User: A phenylalanine ends the chain of my target, a steroid delta-isomerase from Sphingomonas, and an 87-residue minibinder sits against it.

Target: MPNPEKMIAAVHAYIAAFDAGDPDAVAALYAENATCEDPIGTPQHHGREAIRAFYTESMKTGAKLKLEGPIRVAGDYAVFPFSVNLHYEGSDKRIDVIDTFKFDDNDHVIEMKAYWGQINMHGF

Starting binder: MSEEEKKELEEKVEKVAKKILENPEGAFKELVEDVKKLGNEGAQLLAKKALEEAKKDPKKHKKVKKKLKKVLKEADEPSAQLVVIAQ

The predicted pose of the binder on its target:
């Protein structure tokens, strides 16, 4: 059973790793057979290697993540609100996102879903 | 997705990319409908492929990027819009 304090630490590690532009550090938080669906309703990335490639590409935007409220922990899940912030072509862009992280018994993310859509994009 | 389905998607993406590359100021509404038919994976691939090819000509690159941003927004493909920014 995943440890709540480790789950909270993983969320902070995720944000820090993304802000550092470190796709290997982000991928290391995931289980080898994990899935990542970002945004919800789009094809999932299956497995740690596909997930690393996804973050490698998303980090090219120069985006930084900011936690916008408390991390919720319930059962095997951490759920947290954050913003994606980037500067592109002379103006600031922002996306408001909620992620869900489901953890396995080894405290790795086994399933990630990111909730955002066009209405959550600001300055685009 | 099967290898056959992947090849079919890539062929459809190539056709839409050619339309944008050959006439970046061309028919907006037709391109939006083309992108909607590609789906999310195709829209992302389109952004990558069209911008990669357009980099050969800076004037064309600017026009293609501008067109893609508008088309992808109208087609409700937010993740593909991020792909344009990442390129």
């Amino acid at each position: 059973m995943p440890n709540p304090e480790k789950m909270i630490a993983a969320v902070h590690a995720y944000i820090a790793a993304f802000d550092a532009g470190d796709p290997d550090a982000v991928a290391a938080l995931y289980a080898e057979n994990a899935t990542c669906e970002d945004p919800i309703g789009t094809p999932q990335h299956h497995g740690r290697e596909a997930i690393r490639a996804f973050y490698t590409e998303s980090m090219k935007t120069g985006a930084k993540l900011k936690l916008e409220g408390p991390i919720r922990v319930a059962g095997d899940y951490a759920v947290f609100p954050f913003s994606v912030n980037l500067h592109y072509e002379g103006s600031d862009k922002r996306i408001d996102v909620i992620d869900t992280f489901k953890f396995d018994d080894n405290d790795h993310v086994i399933e990630m879903k990111a909730y955002w859509g066009q209405i959550n994009m600001h300055g685009f | 997705m099967s290898e056959e389905e992947k090849k079919e998607l890539e062929e459809k993406v190539e056709k839409v990319a050619k339309k944008i590359l050959e006439n970046p100021e061309g028919a907006f509404k037709e391109l939006v409908e083309d992108v909607k038919k590609l789906g999310n994976e195709g829209a992302q691939l389109l952004a990558k492929k069209a911008l990669e090819e357009a980099k050969k000509d800076p004037k064309k690159h600017k026009k293609v990027k501008k067109k893609l941003k508008k088309v992808l927004k109208e087609a409700d493909e937010p993740s593909a819009q991020l792909v344009v920014i990442a390129q």

How do they meet?

Advisor: That residue, F124, lies against the binder's L82 and I85 in helix 5, a helix that also reaches target P39, W116 and M121. Helices 3 and 4 add flanking contacts. All structures and outcomes here come from prediction, not from measurement.

User: What does D34E do in helix 2, where D34 has no lasting target contact?

Advisor: Computed binding holds level, so the start remains the incumbent, the best design so far. The glutamate is equally out of reach.

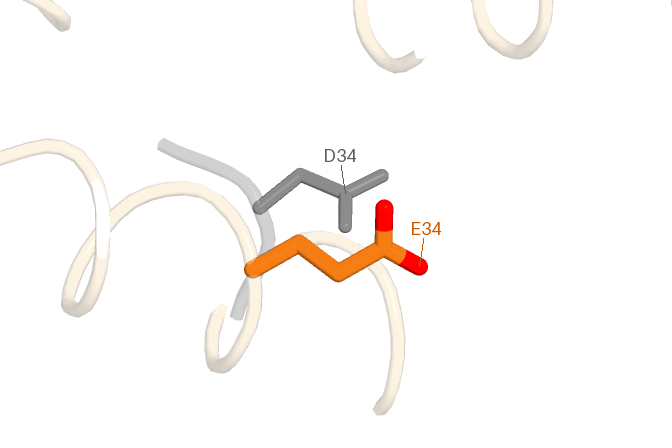
D34E, with the old side chain gray and the new orange; target residues, blue in close-ups, are too distant to appear. These views use one predicted model apiece and draw its polar contacts as dashes; the description keeps to bonds found in a majority of the models.

User: And V84I with Q87G? V84 in helix 5 grazes target Y88, and the terminal Q87 grazes target E57.

Advisor: Computed binding is about the same, and neither edit is kept. Isoleucine still only brushes Y88, while glycine makes no steady contact. Binder K65 gains a salt bridge to target E89, perhaps offsetting binder K73's lost hydrogen bond to F124.

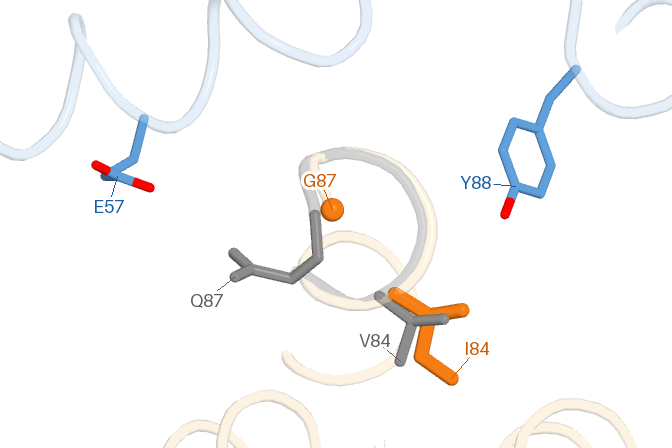
V84I and Q87G, with target E57 and Y88.

User: What about L51V, K67Q and L82M? L51 in helix 3 and K67 in helix 4 don't engage the target; L82 rests on its I95, W116 and F124.

Advisor: Computed binding goes up, making this mutant the incumbent. M82 keeps I95 and F124 and trades W116 for target M121, while binder K69 settles against target Y88. The other edited residues stay off the interface, but no single edit can take the credit.

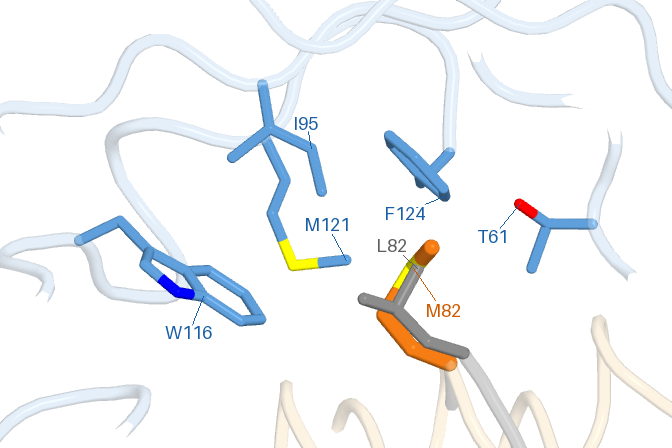
L82M, with target I95, W116, M121 and F124.

User: How about K73T with I85L? K73 in helix 4 hydrogen-bonds to the target's F124 backbone, and I85 lies against target T61, Y88 and F124.

Advisor: Computed binding goes down, so both are dropped. T73 makes a backbone hydrogen bond to target Q118 instead, and L85 loses T61. Binder K69 and M82 also lose some packing. Either lysine's reach or isoleucine's shape may be missed.

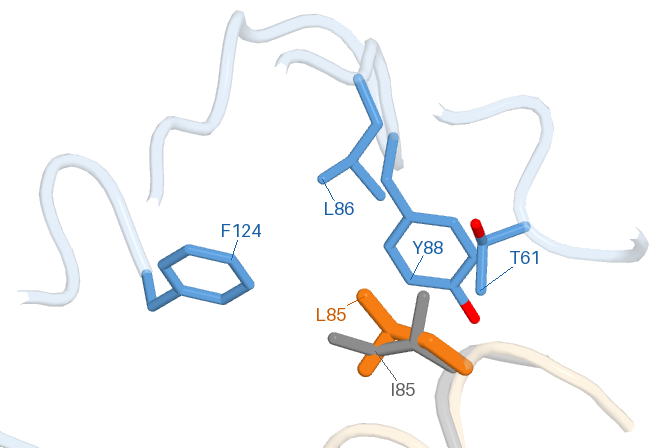
I85L, with target T61, L86, Y88 and F124.

User: And E41N with P78Y? E41 in helix 3 leans on target P43, and P78 in helix 5 on target W116, G117, Q118 and M121.

Advisor: This mutant sends computed binding far down and is discarded. Both new residues keep the same partners, so the contacts don't explain it. Possibly compact proline suits this spot better than bulky tyrosine, but the edits aren't separated.

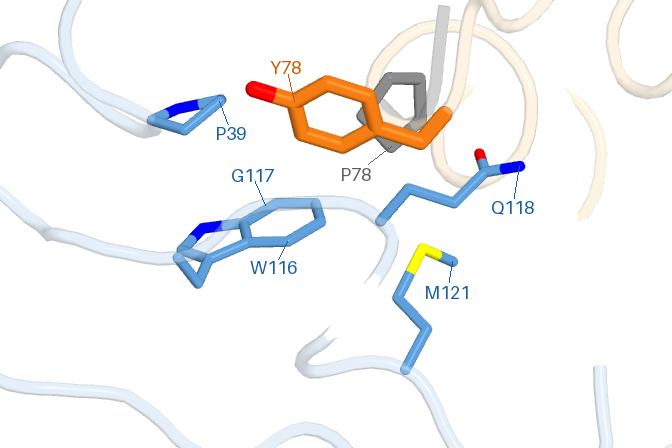
P78Y, with target W116, G117, Q118 and M121.

User: What of V35A with Q81M? V35 in helix 2 is off the interface, and Q81 in helix 5 hydrogen-bonds to target Q118.

Advisor: Computed binding goes up, and both edits join the incumbent. A35 stays clear of the target, while M81 brushes its Q118, M121 and F124. Binder K73 and D76 now hydrogen-bond to Q118. Methionine may suit the greasy neighbours while others satisfy Q118, though V35A could contribute.

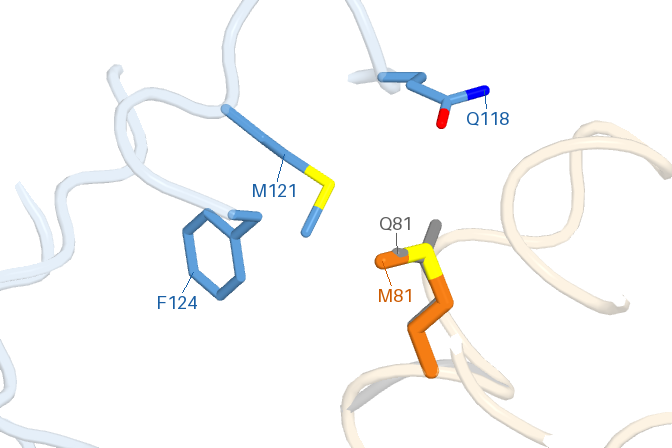
Q81M, with target Q118, M121 and F124.

User: S79 in helix 5 sits against target P39. What does S79G do?

Advisor: It takes computed binding down, so serine stays. Glycine only skims target P39 and W116, although binder M82 gains packing against W116. Removing the side chain probably loosens the fit, and glycine may also destabilize the helix.

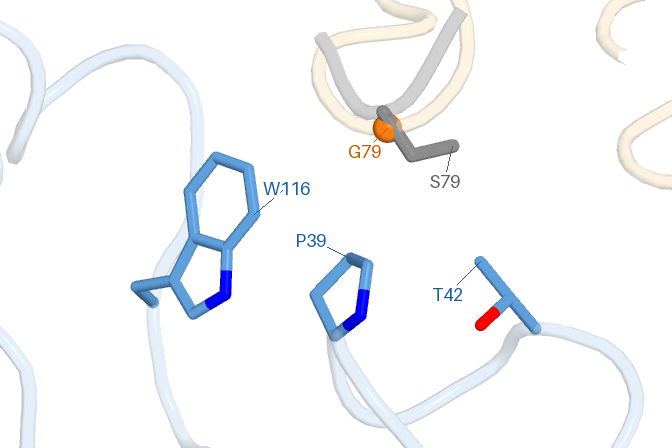
S79G, with target P39, T42 and W116.

User: And M81S, where methionine lightly touches target Q118, M121 and F124?

Advisor: Computed binding goes down sharply, and M81 is retained. Serine holds no steady contact. Even light coverage of this nonpolar patch seems valuable, and a short polar side chain is unlikely to supply it.

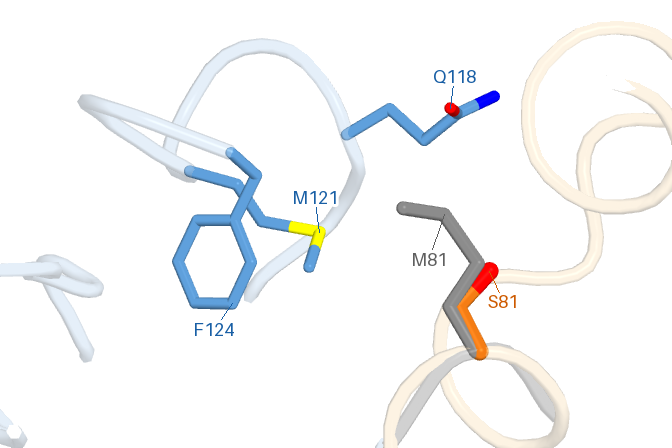
M81S, with target Q118, M121 and F124.

User: What about E41D, D76E and S79I? E41 grazes target P43, loop residue D76 hydrogen-bonds to target Q118, and S79 meets target P39.

Advisor: Computed binding goes a long way down; none is kept. The binder adopts a different pose, with I79 against target L86, Y88, K93 and F124. E76 loses the hydrogen bond, and D41 lands near target E89, another negative charge. Isoleucine may be too bulky beside P39, but any of the edits could drive the shift.

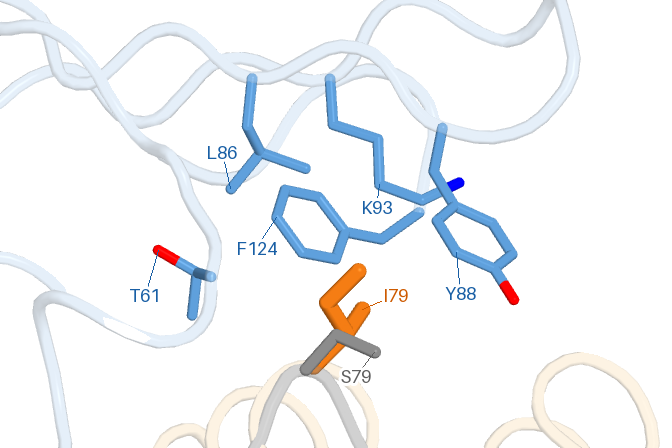
S79I, with the old binder laid onto the new pose beside target L86, Y88, K93 and F124.

User: K69 in helix 4 lies on target Y88 and forms a salt bridge with target E89. How does K69M fare?

Advisor: Up goes computed binding, and this mutant becomes the incumbent. Methionine keeps Y88 and gives up the salt bridge. Binder K65 now packs against Y88 too, and M81 settles onto target M121 and F124. Nonpolar packing is apparently worth more here than a charge pair, which must compete with water.

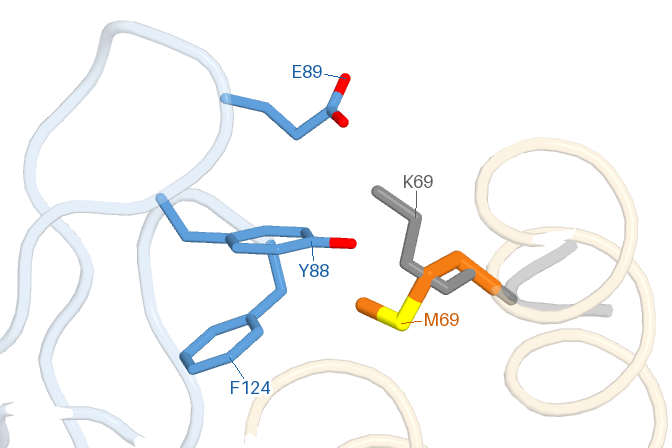
K69M, with target Y88, E89 and F124.

User: What if M82L restores the leucine? M82 currently contacts target I95 and F124.

Advisor: Computed binding hardly moves, so M82 stays. Leucine keeps both partners and adds target W116, while binder A86 meets target K60. Either hydrophobic residue seems to serve, which cautions against crediting the earlier gain to L82M alone.

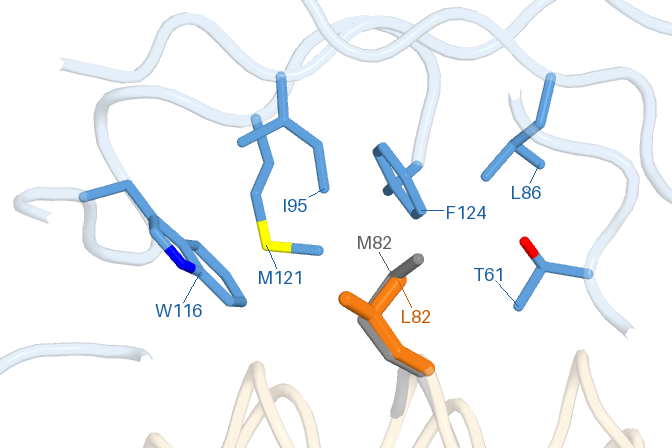
M82L, with target I95, W116 and F124.

User: And K65P, where the helix 4 lysine rests on target Y88?

Advisor: The mutant ties in computed binding, leaving the incumbent in place. Proline only grazes Y88, suggesting that lysine's packing is dispensable. Proline often disrupts helices but appears tolerated here.

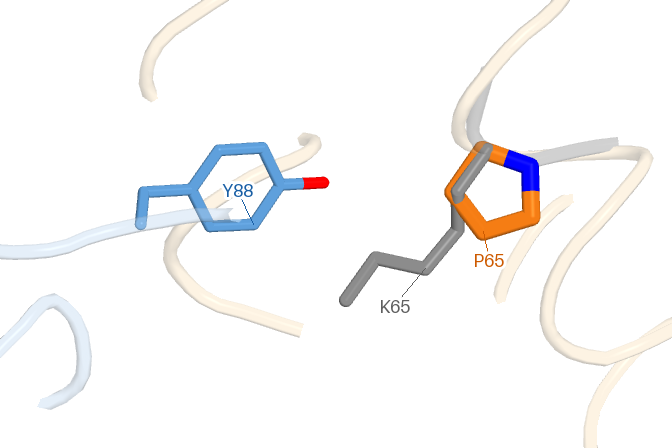
K65P, with target Y88.

User: How about K73E, D76N and M82S? K73 hydrogen-bonds to target Q118 and F124, D76 to Q118, and M82 lies against target I95 and F124.

Advisor: Computed binding goes down steeply, and all are dropped. E73 keeps the backbone bond to Q118 but loses F124, and N76 touches Q118 without a hydrogen bond. S82 merely brushes target T61 and W116. Lost hydrophobic packing is a plausible cause, though the missing hydrogen bonds may matter too.

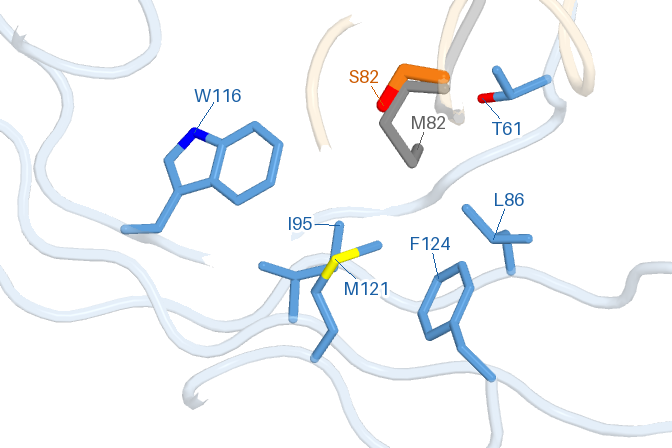
M82S, with target T61, I95, W116 and F124.

User: N40 in helix 3 leans on target T42. What does N40L do?

Advisor: With leucine, computed binding goes down, so asparagine stays. L40 still meets T42, leaving no clear explanation in the contacts. A polar side chain may better suit this threonine-bearing loop.

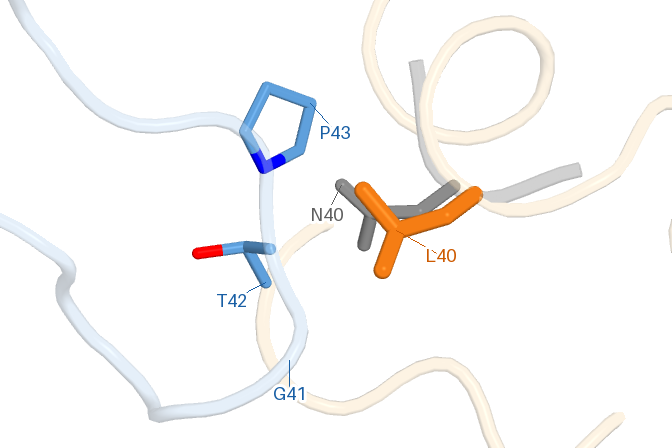
N40L, with target G41, T42 and P43.

User: And E41K, reversing the charge of a residue that skims target P43?

Advisor: Computed binding is essentially unchanged, and E41 remains. Lysine makes no lasting contact, so charge here probably matters little in this pose.

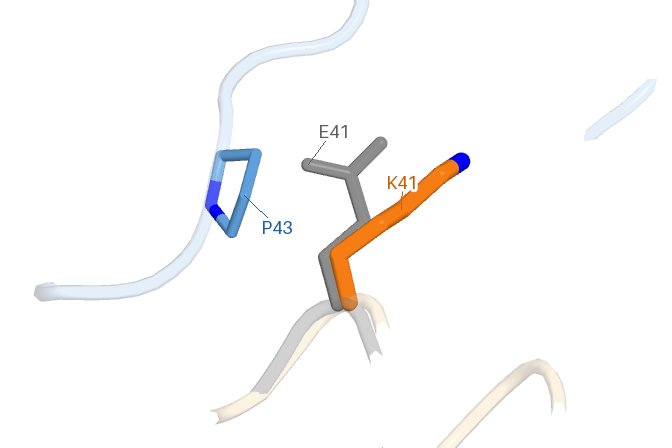
E41K, with target P43.

User: I85 nestles among target T61, L86, Y88 and F124. What about I85F?

Advisor: Computed binding goes far down, and the incumbent stands. Phenylalanine keeps Y88 and F124 and reaches target K93, but loses T61 and L86. Binder M81 also loses its packing against F124. The ring is probably too large for the recess that isoleucine fills.

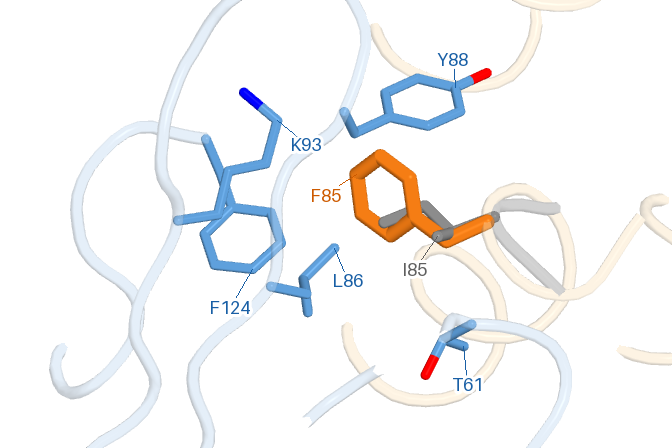
I85F, with target T61, L86, Y88, K93 and F124.

User: And E41Y with M82E? E41 grazes target P43, while M82 rests on target I95 and F124.

Advisor: The pair brings computed binding down heavily and isn't kept. Y41 still grazes P43; E82 touches target I95 and W116 but loses F124. Placing a charge among nonpolar residues is the likelier cost, though the edits aren't separated.

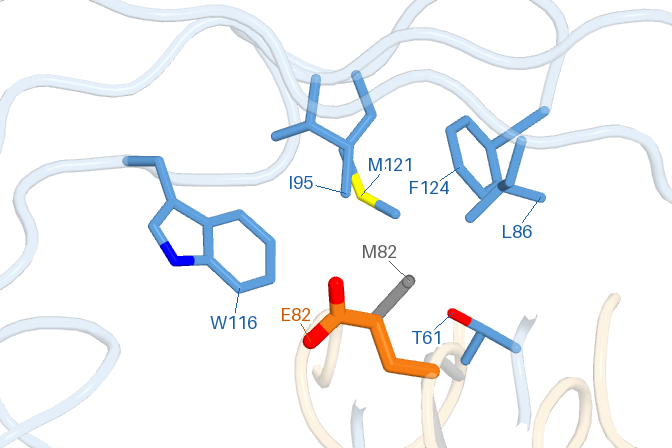
M82E, with target I95, W116 and F124.

User: Which design comes out best overall?

Advisor: The incumbent carrying V35A, L51V, K67Q, K69M, Q81M and L82M. Its computed binding is far above the start's, and its interface is predicted with confidence.

Final binder: MSEEEKKELEEKVEKVAKKILENPEGAFKELVEDAKKLGNEGAQLLAKKAVEEAKKDPKKHKKVKKQLMKVLKEADEPSAMMVVIAQ

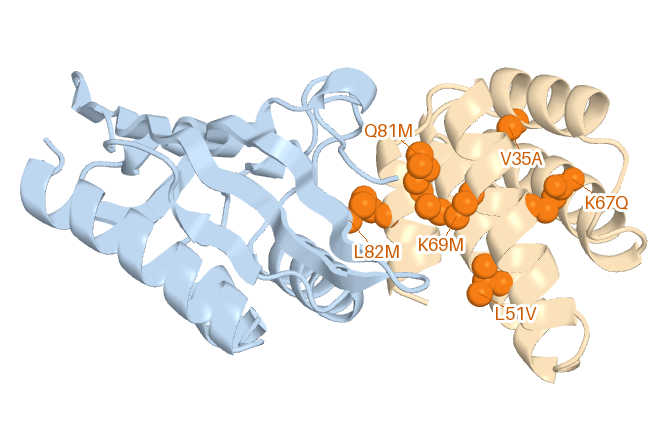
The final complex, with the target pale blue, the binder pale orange and side chains that differ from the start as orange spheres.

User: So what does this target want from a binder?

Advisor: The predictions favor a closely fitted hydrophobic face on helix 5 around target F124: methionine at binder position 81, methionine or leucine at 82, and isoleucine at 85, reaching target T61 and L86. On helix 4, they prefer methionine to lysine at 69, against target Y88.

Around that core, they favor binder S79 beside target P39 and binder N40 beside target T42. The best design also retains P78 against target W116 and the hydrogen bonds of K73 and D76 to target Q118, though those binder positions change only alongside other edits. Binder positions 34, 41 and 65 each tolerate a substitution.

The predictions argue against serine at 81, an aromatic ring at 85, glycine at 79 and leucine at 40. Less certainly, they disfavor polar or charged residues at 82 and extra bulk at 78 or 79.